Mutating a minibinder against the phosphatase SixA

The starting design is a 65-residue helical minibinder, modelled against the phosphohistidine phosphatase SixA from Bacteroidota.

Target sequence: MKILYLMRHAKSSWNFDGLSDKERPLNNRGRTDAPQMGQALAERNIQLDLLVSSPAVRALSTAALVAKELNYPPERIQVLDGIYEADLDRLVGIVQELPDDVNSVLLVGHNPTITDTVNYLSPSAVHEMTTAAVVCLHFQTEHWADAHRHNAELYFVDTPKNHED

Starting design: QTAYERFLLYRKDMDKEEEELLFKFLMELLGVGSKEEAMEKIKNMPDEEAKAVLKEAFGELEEAQ

This is the structural model for those sequences.
């Protein structure tokens, strides 16, 4: 069985003059929400074999904050350049090219493509992936290349709002 | 990379509710009645002016959240 966690990066800020889009950092809310979602995943007793992220600072920062809560070594986070401006076909292809020696993978990406990918693999799963939302999909296969909607099961959807008091 | 070009990328990745609120502020600042008109003004203004307009609109967005 292959387990995929699809996560949209946490909330970022605009107001850093001189920065490119890839360099925009998380804002204060994003720095609160990302570790909270990491804690929520830890409370589910998940263990990741691999954490992949877009090269965008907001995605990598989200990945690092989640990794800390999961005791996943941040130096083992894999940066995949192709996630940053992936369309649906490219992101599905990235998932299907994951190494078969990993069985549980967290991928940190961007809208609209992260939403489109979730709904492609699990029809009508979400209206929209909000910032820091996580979706867990199970695939009844031994190979990532065979991960497809026919063998996908939606296991959970979680968001920062689910943890607000 | 111009402020307009950076904003196109940012907009693509925004929450729908956040985008609506930001454009409310942009339309007020620019004196226009639609998102399309706001985008056209930002596209055609000098880059330093576009930076200032976007900085103000995003500042108002942060205050509202």
């Amino acid at each position: 069985m292959k387990i995929l966690y699809l996560m949209r990066h946490a909330k970022s800020s605009w107001n850093f003059d001189g920065l490119s889009d890839k360099e925009r950092p998380l804002n204060n809310r994003g720095r609160t929400d990302a570790p909270q979602m990491g804690q929520a995943l830890a409370e589910r007793n998940i263990q990741l074999d691999l954490l992949v992220s877009s090269p965008a600072v907001r995605a990598l920062s989200t990945a690092a904050l989640v990794a800390k809560e999961l005791n996943y070594p941040p130096e083992r986070i894999q940066v995949l350049d192709g996630i940053y401006e992936a369309d649906l076909d490219r992101l599905v292809g990235i998932v299907q090219e994951l190494p078969d020696d990993v069985n549980s993978v967290l991928l940190v990406g961007h809208n609209p493509t992260i939403t489109d990918t979730v709904n492609y693999l699990s029809p009508s799963a979400v209206h929209e992936m909000t910032t820091a939302a996580v979706v867990c999909l199970h695939f009844q296969t031994e190979h990532w290349a065979d991960a497809h909607r026919h063998n996908a099961e939606l296991y959970f959807v979680d968001t920062p709002k689910n943890h607000e008091d | 990379q111009t402020a307009y070009e950076r904003f196109l990328l940012y907009r693509k990745d925004m929450d729908k509710e956040e985008e609506e609120l930001l454009f409310k502020f942009l339309m007020e600042l620019l004196g226009v009645g639609s998102k399309e008109e706001a985008m056209e003004k930002i596209k055609n203004m000098p880059d330093e002016e576009a930076k200032a307009v976007l900085k103000e609109a995003f500042g108002e967005l942060e205050e509202a959240q």

The binder sits against a long target loop. Its R6, F7 and Y10 in helix 1, with L54 and F58 in helix 4, gather around target W14. From the loop after helix 1, binder D13 forms salt bridges with target R8 and R58. Binder D15 also pairs with target R8, and binder E18 with target K11.

All structures and binding effects here come from computation, not measurement. Each trial mutates the parent, meaning the best design so far.

Trial 1. E62D/E63A is expected to be a stronger binder than the starting design. Neither helix 4 glutamate has a steady target contact beforehand. The shorter D62 just grazes target N15, A63 stays clear, and binder R6 gains packing against target R24. These small changes do not clearly explain the gain. Both mutations are carried forward.

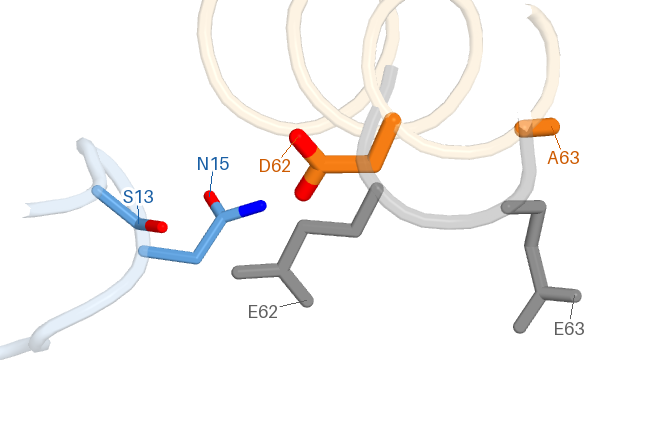
E62D/E63A near target S13 and N15, with old side chains gray, new ones orange and target residues blue. Only one of the repeated predictions is pictured each time, with dashes for its possible hydrogen bonds; the description keeps to bonds found in a majority of the models.

Trial 2. With E18D/M27I, both in helix 2, the design is expected to bind more strongly. D18 keeps the salt bridge to target K11, and position 27 has no steady contact with either side chain. Elsewhere, binder R6 leaves target W14 to pack against target F16 and hydrogen-bond to its backbone. Binder F7 also reaches that ring, while Q1 loses its hydrogen bond to target D21. Better burial of target F16 may be the benefit, though neither mutation can be credited alone. This becomes the parent.

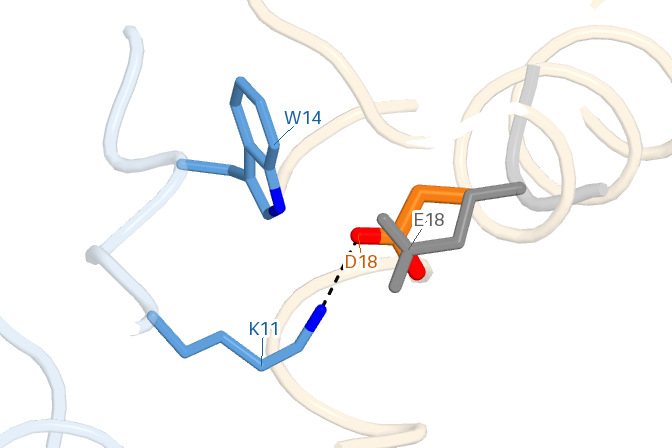
E18D beside target K11 and W14.

Trial 3. L54P is expected to be a far weaker binder. The parent's leucine packs against target F16 from helix 4, whereas the mutant cannot be placed on the target with confidence. Proline lacks the amide hydrogen needed within a helix, so it probably distorts helix 4 besides removing the leucine contact. The parent stays.

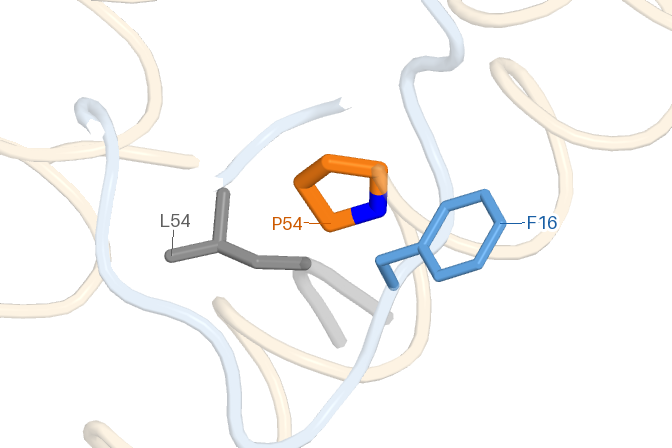
L54P with target F16.

Trial 4. R6Q/L61H gives what is expected to be a much weaker binder, and is dropped. R6 packs against target F16 and hydrogen-bonds to the backbone of target F16 and L19, while Q6 only brushes target W14 and L19. In helix 4, L61 rests on target W14, but H61 makes no lasting contact. Binder F7 also loses target F16. Both new side chains plausibly loosen the hold on the loop, in unknown proportions.

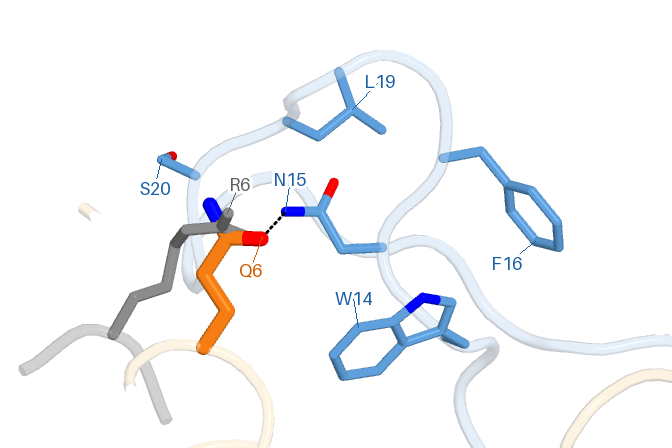
R6Q beside target W14, F16 and L19.

Trial 5. A far weaker binder is expected from Y10D. The tyrosine packs against target W14, F16, D21 and R24, and hydrogen-bonds to the backbone of target N15 and L19. Of these contacts, aspartate keeps only the one with W14, and it brings a negative charge close to target D21. Binder R6 loses its backbone hydrogen bonds too. Lost packing and charge repulsion probably combine, and Y10 is retained.

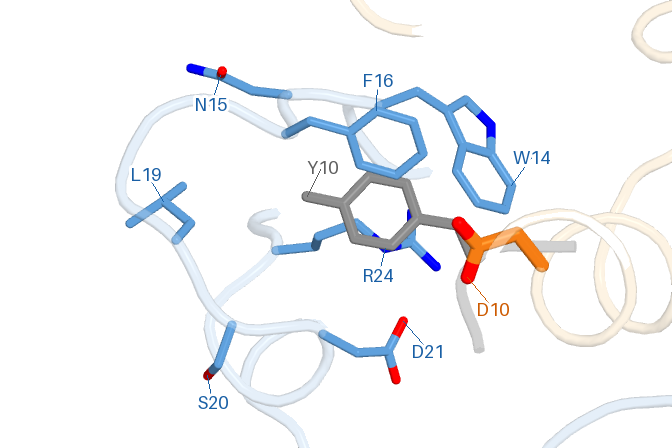
Y10D among target W14, F16, D21 and R24.

Trial 6. L54E is expected to be a weaker binder than the parent. Glutamate scarcely reaches target F16, where leucine packs, and binder R6 loses its contacts with that residue as well. A carboxylate is likely a poor neighbor for the nonpolar ring. New contacts from binder D18 and D62 evidently fail to compensate, so L54 stays.

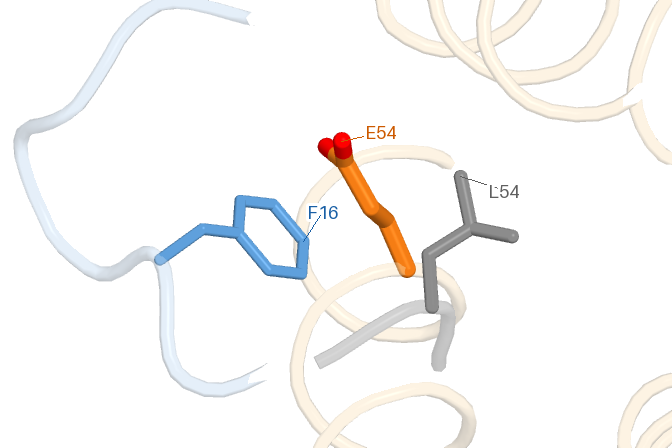
L54E with target F16.

Trial 7. For D13E/F58R, the expectation is a far weaker binder. The longer E13 still hydrogen-bonds to target H9 and H110 and pairs with target R58. However, it trades the salt bridge with target R8 for one with target R24, and comes near the like charge of target D21. At binder position 58, arginine contacts target W14 but gives up the phenylalanine's packing on target F16. Either change could be costly, and neither is kept.

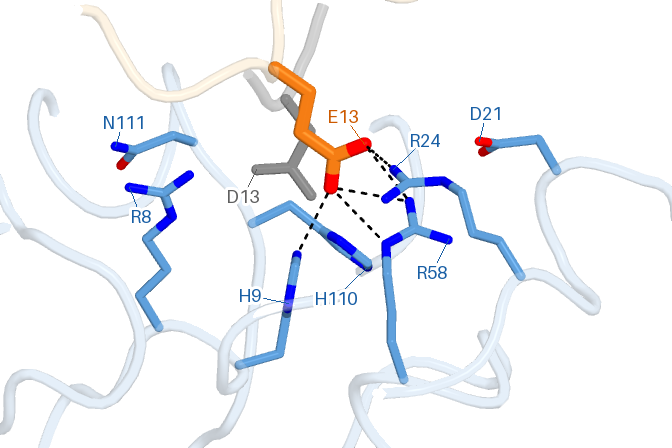
D13E among target R8, H9, D21, R24, R58 and H110.

Trial 8. Y10G is also expected to be a far weaker binder. Glycine leaves only glancing contact with target W14 and D21 in place of the tyrosine's packing and hydrogen bonds. No charge is introduced, which suggests that losing the tyrosine is damaging even without repulsion, although glycine may also destabilize helix 1. The parent is unchanged.

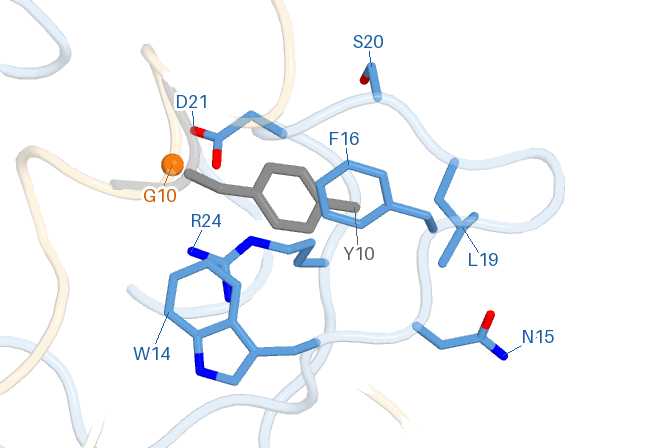
Y10G near target W14, F16, D21 and R24.

Trial 9. The R6A/F58Y design is expected to bind much more weakly and is set aside. Alanine holds none of the arginine's contacts with target F16 and L19. Y58 stays on target W14 but loses target F16, perhaps because its hydroxyl fits poorly there. Binder Y10 also loses its hydrogen bond to target L19. Both mutations uncover the same target ring, but their effects cannot be separated.

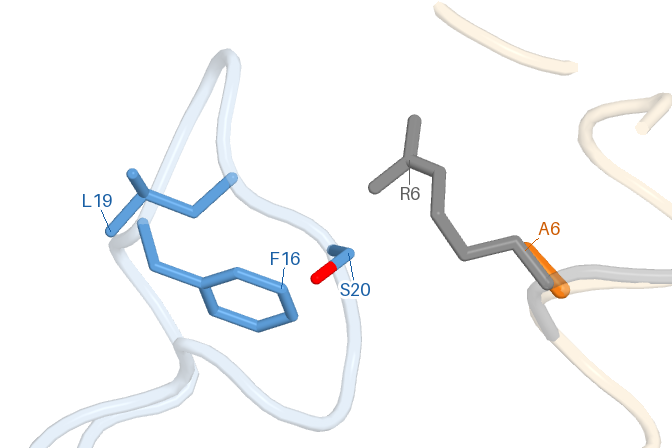
R6A beside target F16, L19 and S20.

Trial 10. Y10E/P46S is expected to be a weaker binder. Glutamate reaches the same four target residues that tyrosine packs against and adds a salt bridge to target R24. Yet it loses both hydrogen bonds to the target backbone and sits near the acidic target D21. Binder loop position 46 has no steady contact before or after. The salt bridge seems not to replace what tyrosine offers, though an indirect effect of S46 is possible. Neither mutation is adopted.

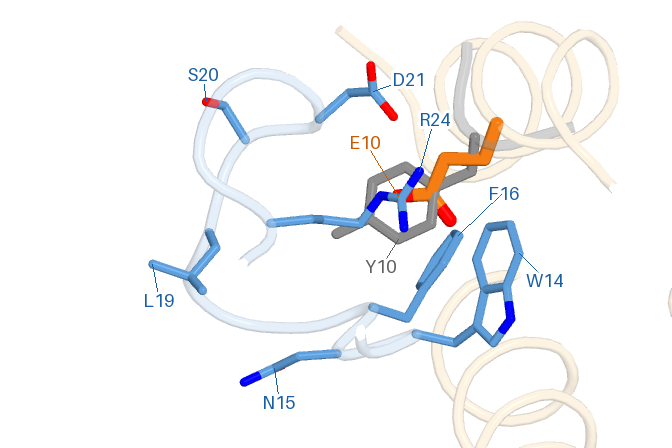
Y10E among target W14, F16, D21 and R24.

Trial 11. R6I yields a design expected to be a weaker binder. Isoleucine preserves packing against target F16, but its side chain cannot hydrogen-bond to the backbone of target F16 and L19. Binder Y10 loses its bond to target L19 as well. This single mutation suggests that the arginine's polar tip matters in addition to its nonpolar stem. R6 remains.

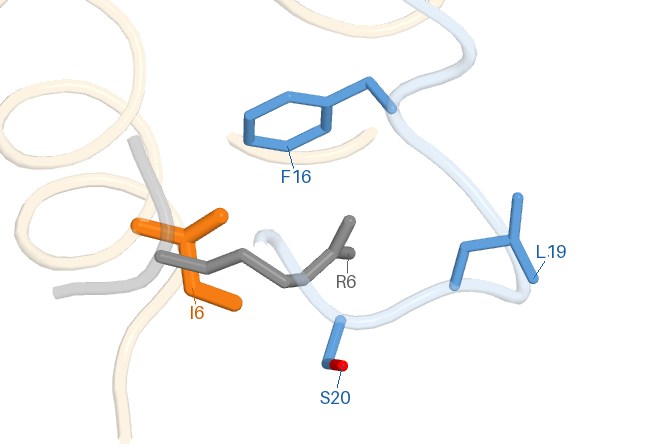
R6I beside target F16, L19 and S20.

Trial 12. K12R is expected to be a stronger binder. Near the end of helix 1, lysine only skims target E85, N111 and P112. Arginine packs against target E85 and hydrogen-bonds to the backbone of target A86. Its broad guanidinium group, with several hydrogen-bond donors, probably turns a loose contact into a settled one. This design is the new parent.

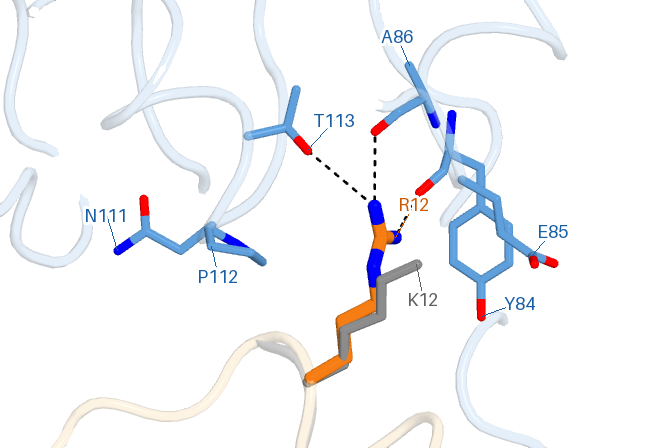
K12R near target E85, A86, N111 and P112.

Trial 13. R12H/K55Y is expected to be a far weaker binder than that parent. No reliable pose emerges, so the new contacts are unknown. Histidine is probably too short to reach target E85 and A86 as arginine does, and tyrosine cannot form the salt bridge that K55 makes from helix 4 to target D17. Either loss may contribute, and the pair is discarded.

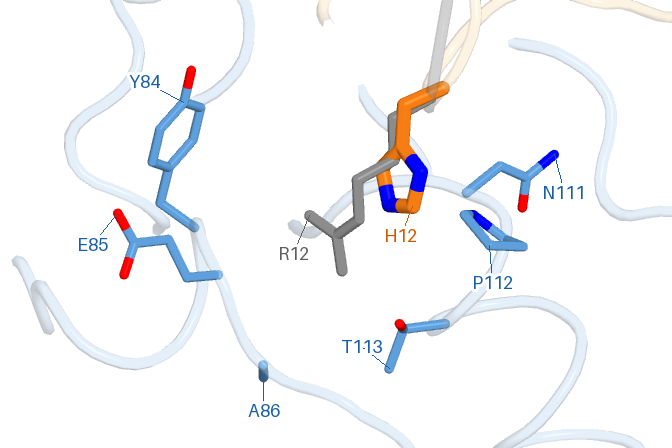
R12H near target E85, A86 and N111.

Trial 14. With D13T, a far weaker binder is expected. Aspartate forms salt bridges with target R8 and R58, and hydrogen bonds with target H9, H110 and the N111 backbone. Neutral threonine merely grazes target R8, W14, R24 and N111. Binder Y10 also loses both hydrogen bonds to the target backbone. This basic pocket appears to need a well-placed carboxylate, and D13 is kept.

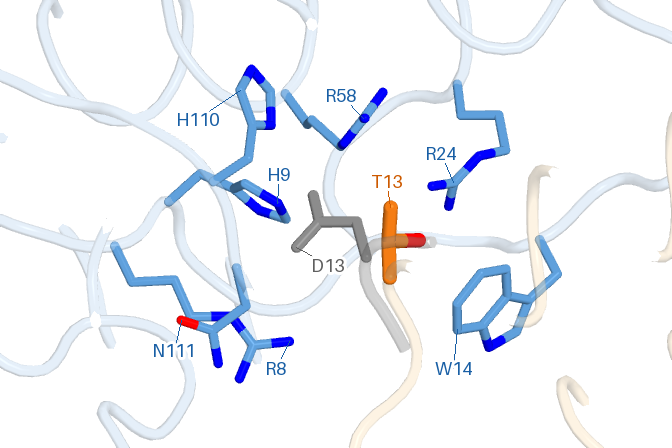
D13T among target R8, H9, R58, H110 and N111.

Trial 15. L54Q/F58L is expected to bind far more weakly. Polar Q54 loses the leucine's contact with target F16, and L58 reaches only target W14, where phenylalanine spans both rings. Binder R6 comes away from target F16 too. As with L54E and the earlier F58 replacements, less packing on that ring is a likely cost, although no trial changes F58 alone. The parent stands.

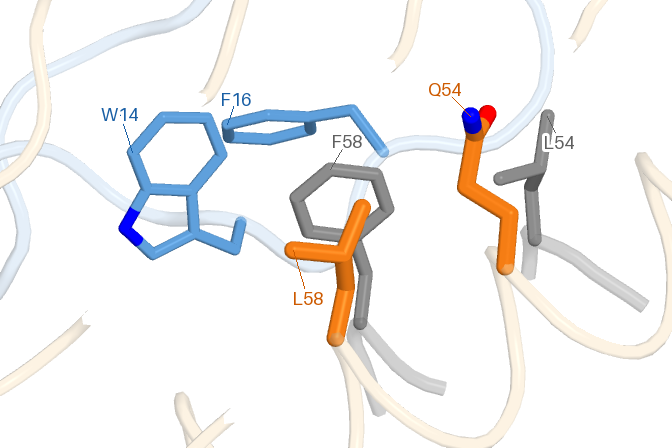
L54Q/F58L with target W14 and F16.

Trial 16. Y10E/M14F is expected to be a much weaker binder. E10 again pairs with target R24 while lying near target D21, and it loses the tyrosine's backbone hydrogen bonds and its packing on target W14 and D21. In the binder's loop, F14 packs against target W14 as methionine does. Binder R12 loses target E85 and A86. The drop exceeds that of Y10E/P46S, hinting that the bulkier F14 shifts the fit, but the parents differ. Neither mutation is kept.

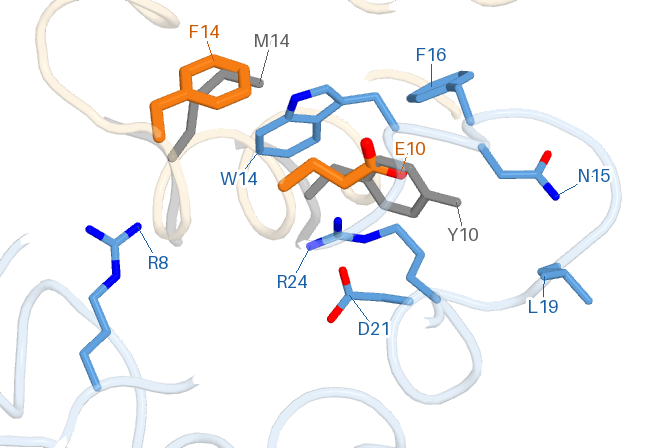
Y10E/M14F near target W14, F16, D21 and R24.

The best design overall comes from trial 12 and carries K12R/E18D/M27I/E62D/E63A. It is expected to be a far stronger binder than the starting design, and its interface is predicted with confidence.

Final design: QTAYERFLLYRRDMDKEDEELLFKFLIELLGVGSKEEAMEKIKNMPDEEAKAVLKEAFGELDAAQ

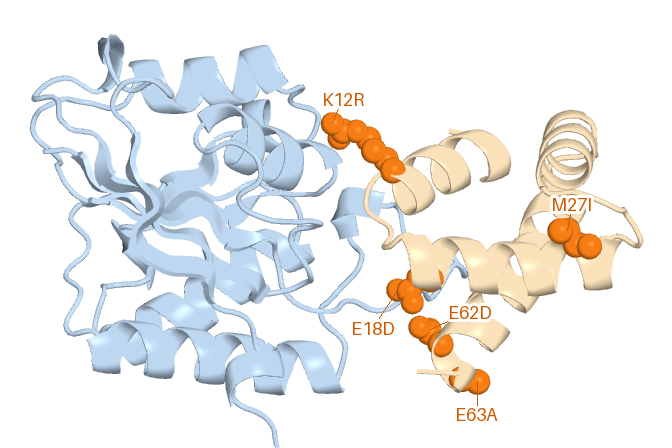
The final complex, with the target pale blue, the binder pale orange and side chains that differ from the start as orange spheres.

The predictions favor a binder that fills the target's basic pocket while gripping its aromatic loop. Aspartate at binder position 13 suits target R8, R58, H9 and H110, with nearby binder acids at 15 and 18 pairing with target R8 and K11. Tyrosine at 10 and arginine at 6 combine packing with hydrogen bonds to the loop backbone. Nonpolar binder residues F7, M14, L54, F58 and L61 cover target W14 and F16. At the edges, arginine is favored at binder position 12 for target E85 and A86, and binder K55 meets target D17, though its contribution is not isolated.

The same predictions argue against a neutral residue at binder position 13, glycine or an acid at 10, loss of hydrogen-bond donors at 6, and proline or a polar side chain at 54. More broadly, they disfavor changes that leave target F16 uncovered.